The target is an MPN domain-containing protein from Sphingobium, possibly one domain of it: MPFQANCELGAVDLYDAQGLLIERITLIGDHHSLAIDLAHLVPRLLACPCRTVILHHSHPSGRAEPSEADIAATRAVAGLLRLFGMQLHDHVIVGAQARFSFRGEGLI

The starting binder is a nanobody, numbered sequentially along its chain like the target: QVQLVESGGGLVQAGGSLRLSCAASGNIDSSILVGWYRQTPGSQRELVATILLIIGPFAGNTNYVDSVKGRFTISGDNAKNTVYLQMSSLKPEDTAVYYCNLSQSIFPDNTEYSYWGQGTQVTVSS

Backbone model:
Amino acid sequence: MPFQANCELGAVDLYDAQGLLIERITLIGDHHSLAIDLAHLVPRLLACPCRTVILHHSHPSGRAEPSEADIAATRAVAGLLRLFGMQLHDHVIVGAQARFSFRGEGLI
Amino acid sequence: QVQLVESGGGLVQAGGSLRLSCAASGNIDSSILVGWYRQTPGSQRELVATILLIIGPFAGNTNYVDSVKGRFTISGDNAKNTVYLQMSSLKPEDTAVYYCNLSQSIFPDNTEYSYWGQGTQVTVSS
């Protein structure tokens, strides 16, 4: 799915205990509500047989660097998932010509 | 089905460099984990490095075993469906057969959903 530069787009990739992709859920929202949208998704995540989550989102600027809000929200979601026996495997920010991996940069 | 072809191995002096290539063919339509493993006779295959390829451009998380951190770099070329292992500052203990693994599972220890290449020999002389 392509991310559009004029609004913040995201996706949640859900994986089972074997690490196989179950589903990709596409998210559309403004840049201030992405963390709230993720919190509303938690009950749905707990109701499915998924164990592992990868988050993706685009920045409206086209730059792949995370904001402070992105970092705080990502860590909060990772912590919440761990409490329920799930894992945030990575959060990937997609820019125009680059990608940023939270796990690759040691932020989670 | 997926097929993997490794290349780039050979004989090199300690301190030298090699670049291994793993070219993939076939239908790849999900996030995949590509790994390099190595094996010496009488031992089990050892994970060396992984890169998680997310559908679309390469940009996933990389991971390395401690003994190669800072010396080896895994990367990908989406236009060529190829993953590379750049090996620098090679040591005699890096001598092994290197194998490429492509997994539809994001977990490197789940071999049920993976494909292996034929292996390429790397020999580092002192």

All structures and changes in binding here are computational predictions, and none has been confirmed by measurement.

Problem: The starting nanobody is the first template. Its CDR2 residue P57 has no steady target contact, F58 grazes target R99, and F107 in CDR3 rests on target Q18 and G19. State whether P57V with F58I and F107N is predicted to be favourable or unfavourable for binding.

Solution: Unfavourable. The mutant cannot be placed confidently on the target. Replacing the F107 ring with a small polar amide may remove useful packing, although either CDR2 mutation could also be responsible.

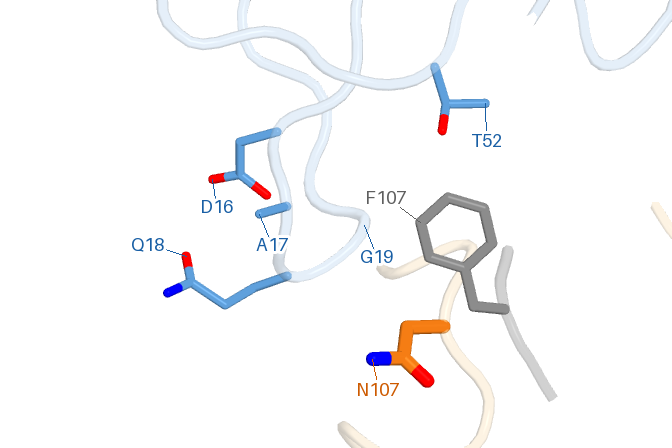
F107N near target Q18, G19 and T52, with the old side chain gray, the new one orange and target residues blue. Each close-up shows one of several predicted models, with close polar atoms joined by dashes; only those that persist from model to model count as bonds in the text.

Problem: Binder I32 (CDR1) and I55 (CDR2) lack steady contacts, A59 (CDR2) lies against target R99, and Q104 (CDR3) brushes target G19 and L20. Is the I32M, I55R, A59L, Q104R mutant predicted to improve on the template?

Solution: Yes, greatly, and it becomes the template. M32 reaches target Y15 and L21, and R55 lies against target H56. L59 and R104 keep their predecessors' partners. Longer, flexible side chains plausibly bridge gaps that the isoleucines leave open, but no single mutation can take the credit.

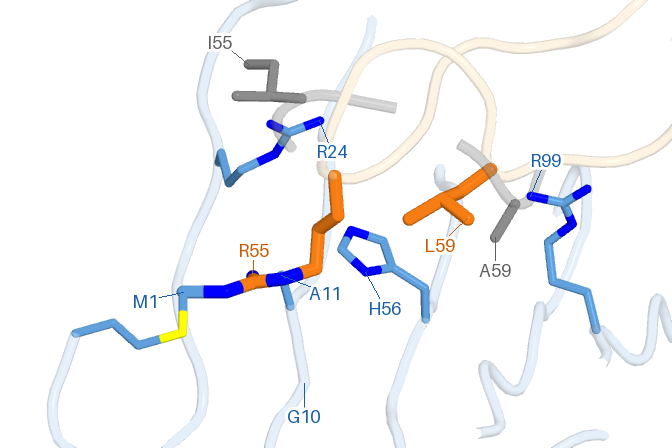
I55R and A59L near target R24, H56 and R99.

Problem: Binder D29, in CDR1, makes no lasting contact with the target. Is D29A expected to be neutral for binding?

Solution: No, it is predicted to be strongly detrimental, with no reliable bound arrangement. Target contacts do not explain this. The aspartate may help shape its own loop, perhaps through hydrogen bonds that alanine cannot make.

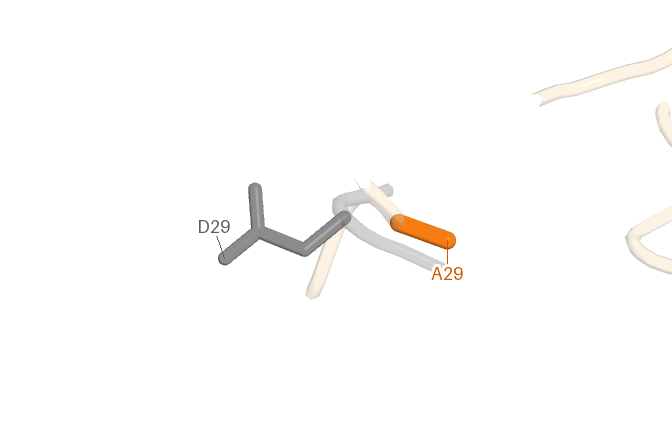
D29A, with no target residue close enough to draw.

Problem: Binder L59 leans on target R99. Rate L59V for its predicted effect on binding.

Solution: Harmful, most likely. V59 still meets R99, but the binder shifts. Its F58 gains contact with target H57, while M32 leaves target Y15 and L21, and binder I54 leaves target V92. The shorter valine may require a repositioning that costs packing elsewhere.

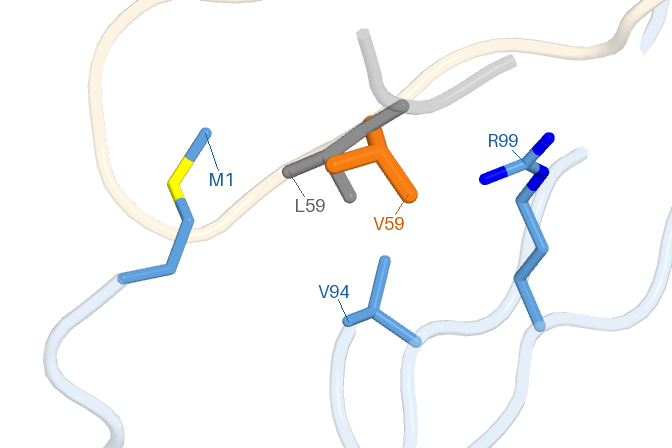
L59V beside target V94 and R99.

Problem: In CDR3, binder S105 hydrogen-bonds to the backbone of target Q18. Does the S105N mutant lose predicted affinity?

Solution: Yes, a great deal, and its position on the target becomes uncertain. Asparagine can also form hydrogen bonds, but its larger amide probably fits poorly where the small hydroxyl sits close to the target backbone.

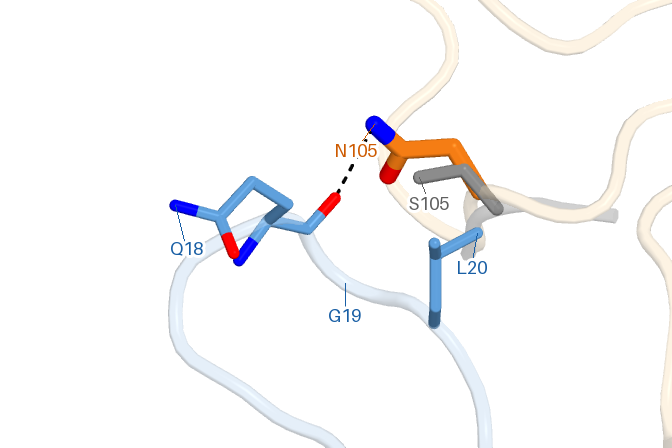
S105N beside target Q18, G19 and L20.

Problem: Binder R55 rests on target H56, and Y113 (CDR3) on target L20. Binder I106 (CDR3) nestles among target Y15, G19, I54 and H89, with a backbone-to-backbone hydrogen bond to G19. State whether R55M with I106Y and Y113W is predicted to be favourable or unfavourable.

Solution: Very unfavourable, and no dependable complex emerges. Tyrosine may not suit the enclosed space around position 106, though the bulkier W113 or the loss of R55's charge could contribute.

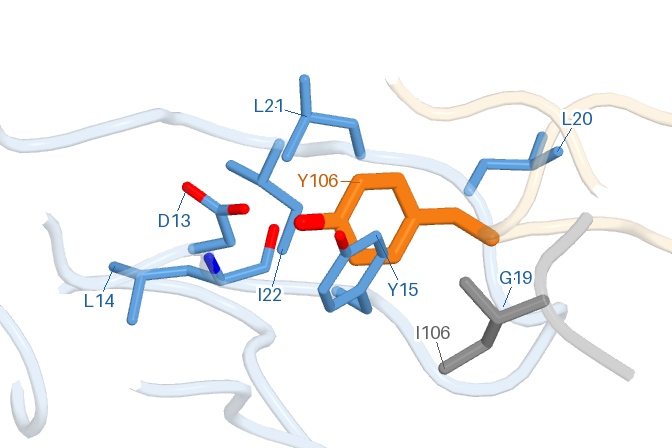
I106Y near target Y15, G19, L20 and L21.

Problem: Binder R55 and I106 have the contacts just described, F58 skims target R99, and F107 covers target Q18, G19 and T52. Is the R55I, F58L, I106L, F107A mutant predicted to be an improvement?

Solution: No, a long step backward, with no convincing placement. Alanine removes F107's broad ring and leucine changes the branching at 106, so CDR3 may lose its fit. The CDR2 mutations cannot be ruled out.

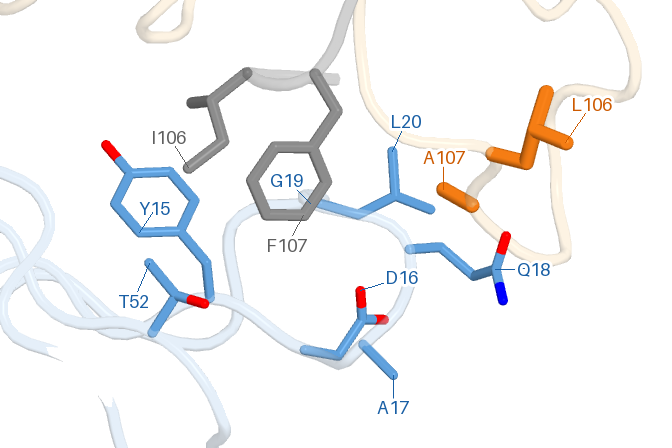
I106L and F107A near target Y15, Q18, G19 and T52.

Problem: In CDR2, binder L52 lightly touches target I54 and H89, binder I54 sits on target H56 and V92, and L59 meets target R99. Is L52F with I54T and L59F a neutral change in predicted binding?

Solution: No, it is highly detrimental, and the binding mode is left unresolved. Threonine brings a hydroxyl to a largely nonpolar contact, and the added rings may crowd the loop. Their separate effects are unknown.

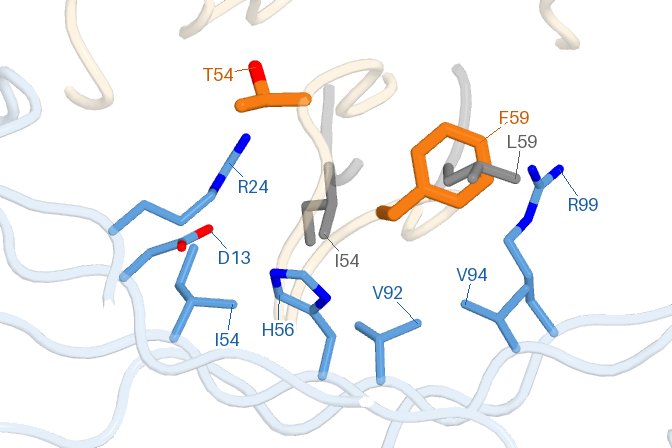
I54T and L59F near target H56, V92, V94 and R99.

Problem: Binder R55 contacts target H56, L59 contacts target R99, S105 bonds to the target's Q18 backbone, and I106 fills the site between target Y15, G19, I54 and H89. Rate the combination R55Y, L59E, S105N and I106K.

Solution: Very harmful to predicted binding, with no trustworthy docking. S105N is already damaging alone, and K106 would put a charge in a mostly nonpolar site. Whether E59 could pair usefully with target R99 remains open.

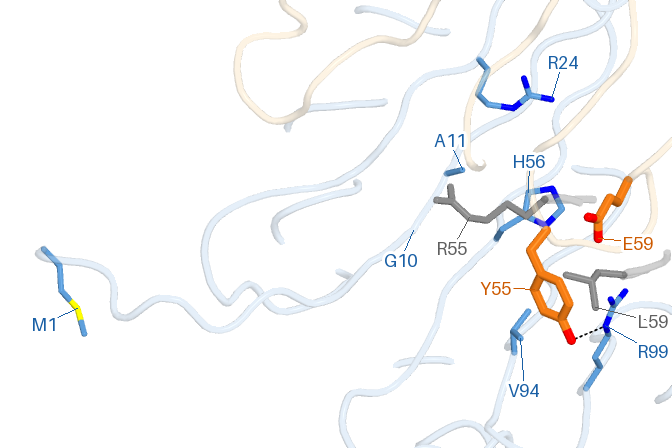
R55Y and L59E near target R24, H56 and R99.

Problem: Binder S30 and S31 (CDR1) and D109 (CDR3) have no steady contacts in the template. Does the S30N, S31I, D109E mutant lose predicted affinity?

Solution: No, it gains affinity and becomes the template. None of the new side chains engages the target consistently either, so direct contacts offer no explanation. An effect on loop shape is possible.

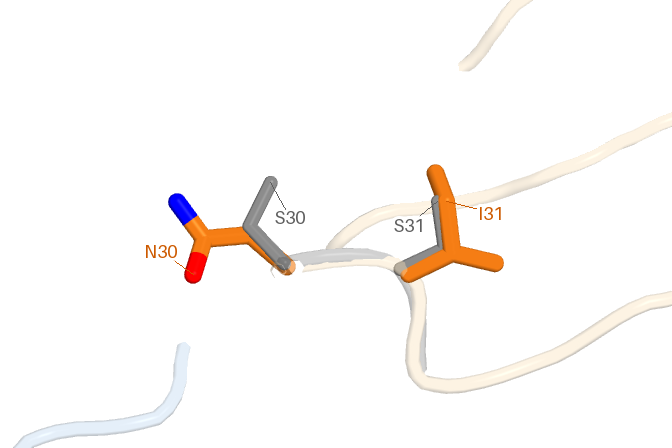
S30N and S31I, with no target residue near enough to show.

Problem: Binder I54 lies on target H56, R55 now just brushes target R24, and I106 keeps its site and its backbone bond to target G19. N110 (CDR3) hydrogen-bonds to the target's Q18 backbone. State whether I54V, R55K, I106G and N110Q together are predicted to be favourable or unfavourable.

Solution: Strongly unfavourable, and the mutant has no well-defined place on the target. Three mutations look conservative, whereas glycine empties the site at 106 and loosens the backbone. That makes I106G the leading suspect, though it is not tested alone.

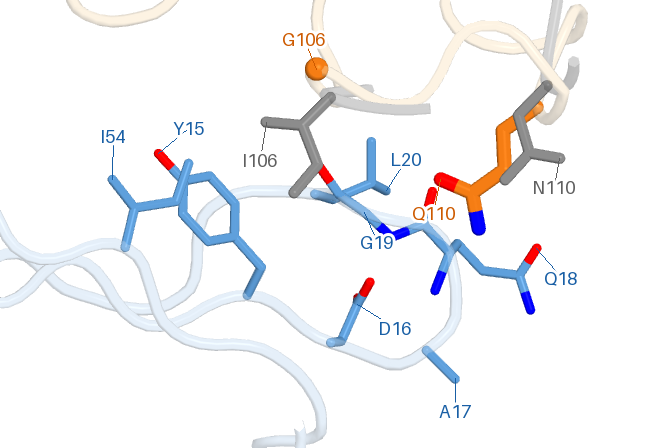
I106G and N110Q near target Y15, Q18, G19 and I54.

Problem: Binder I106 touches target Y15, G19, I54 and H89 and bonds to the G19 backbone. Is I106H predicted to improve on the template?

Solution: No, it is a large step backward. H106 retains Y15, H89 and the G19 contact and bond, and even adds a hydrogen bond to target T52. However, it loses target I54, and binder G60 loses a backbone hydrogen bond to target R99. The new bond apparently cannot compensate for replacing a well-fitted hydrocarbon with a flat, polar ring.

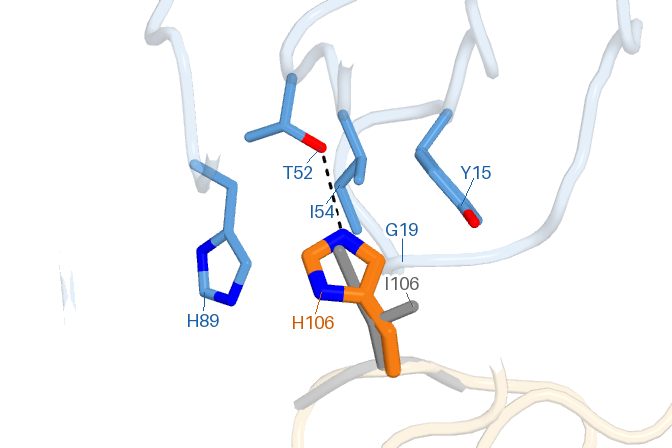
I106H among target Y15, G19, T52, I54 and H89.

Problem: Binder M32 rests on target Y15 and L21, R55 grazes target R24, R104 grazes target G19 and L20, and I106 occupies its usual site. Is M32N with R55L, R104N and I106L expected to be neutral?

Solution: No, predicted binding falls sharply. L55 gains packing on target V92 and R99, and N104 resembles R104 in its contacts, but N32 only skims target Y15 and G19. L106 keeps target Y15, I54 and the backbone bond while losing its packing on G19 and H89. Binder L52 also loses target I54, F107 loses target H89, and G60 loses its bond to target R99. The scattered loss of packing probably outweighs the gain at 55.

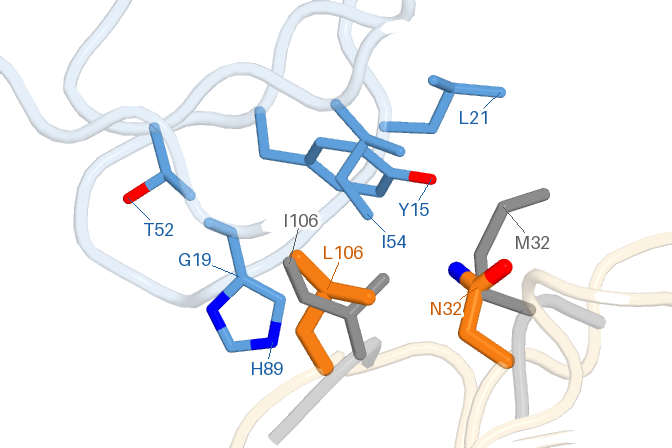
I106L and M32N near target Y15, L21, I54 and H89.

Problem: Binder R55 lightly touches target R24, L59 now only skims target V92, V94 and R99, and E112 (CDR3) has no steady contact. Rate R55K with L59I and E112D for predicted binding.

Solution: Neutral, most likely, so the template stays. K55 brushes target H56 and S58, I59 brushes target R99, and D112 stays clear. Preserving charge or hydrophobic bulk seems sufficient where contacts are this light.

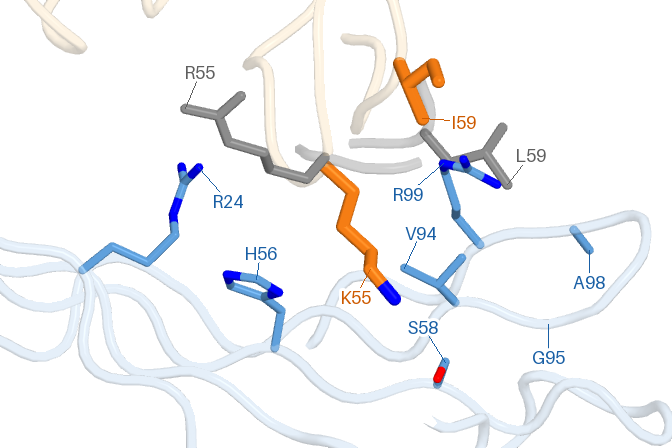
R55K and L59I near target R24, H56, S58 and R99.

Problem: Binder R104 makes only glancing contact with target G19 and L20. Does the R104S mutant lose predicted affinity?

Solution: No, affinity is roughly preserved, and the template is unchanged. S104 has the same faint contacts, suggesting that arginine's length and charge matter little here. Binder R55 gains a hydrogen bond to the target's H56 backbone and packing on target H57 and V94, without a clear net benefit.

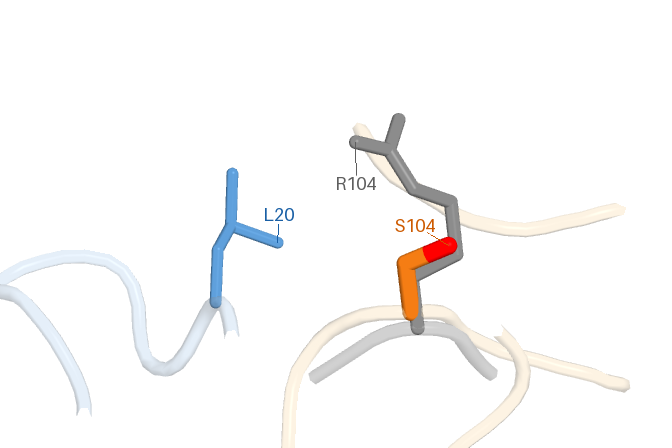
R104S beside target L20.

Problem: Binder P57, in CDR2, has no steady target contact. State whether P57D is predicted to be favourable or unfavourable.

Solution: Favourable, and the mutation is kept. D57 makes no steady contact itself, but L59 gains a backbone hydrogen bond to target R99 and I106 gains packing on target T52. Replacing the rigid proline with aspartate may let CDR2 settle more closely against the target.

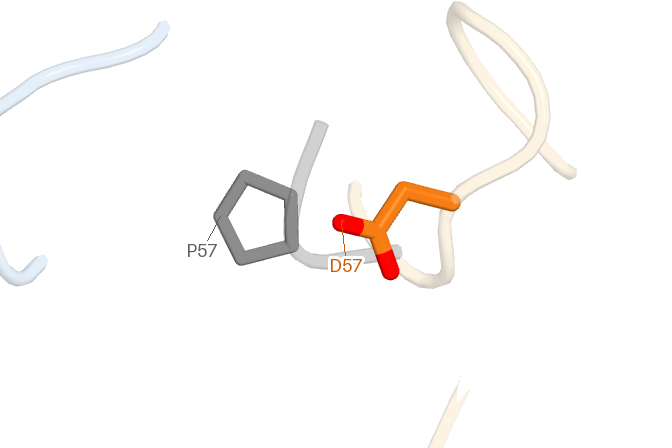
P57D, with no target residue within drawing range.

This mutant is the best design overall, with a confidently modelled interface and far better predicted binding than the start. It carries S30N, S31I, I32M, I55R, P57D, A59L, Q104R and D109E: QVQLVESGGGLVQAGGSLRLSCAASGNIDNIMLVGWYRQTPGSQRELVATILLIRGDFLGNTNYVDSVKGRFTISGDNAKNTVYLQMSSLKPEDTAVYYCNLSRSIFPENTEYSYWGQGTQVTVSS

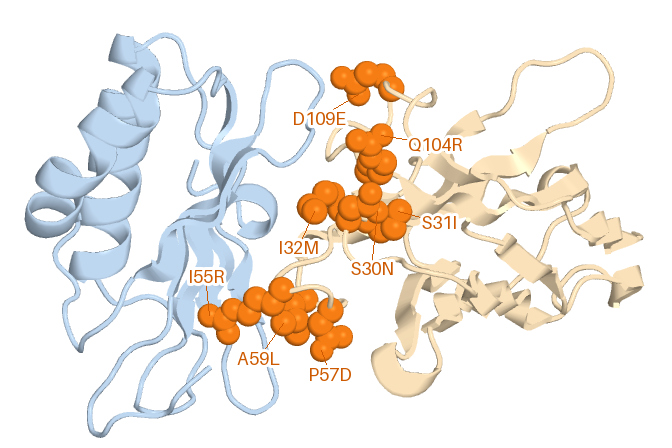
The final complex, with the target pale blue, the binder pale orange and the mutated side chains as orange spheres.

The predictions favor a binder whose CDR3 fits closely along target Q18 and G19. That means small S105 and polar N110 bonding to the Q18 backbone, aromatic F107 and Y113 packing alongside, and isoleucine at 106 bonding to G19 and filling the space among target Y15, T52, I54 and H89. In CDR1, flexible, nonpolar M32 covers target Y15 and L21.

In CDR2, they favor aliphatic side chains: binder L52 on target I54, binder I54 on target H56 and V92, and L59 on target V94. Long, basic R55 packs against and bonds to target H56, the backbones of L59 and G60 bond to target R99, and framework N61 meets target S101. Several of these side-chain preferences rest only on combined mutations.

Position 104 appears tolerant, while aspartates at 29 and 57 are favored despite lacking steady contacts. The predictions argue against alanine at 29, valine at 59, asparagine at 105 and histidine at 106, and every mutant tried that replaces I106 or F107 fares worse.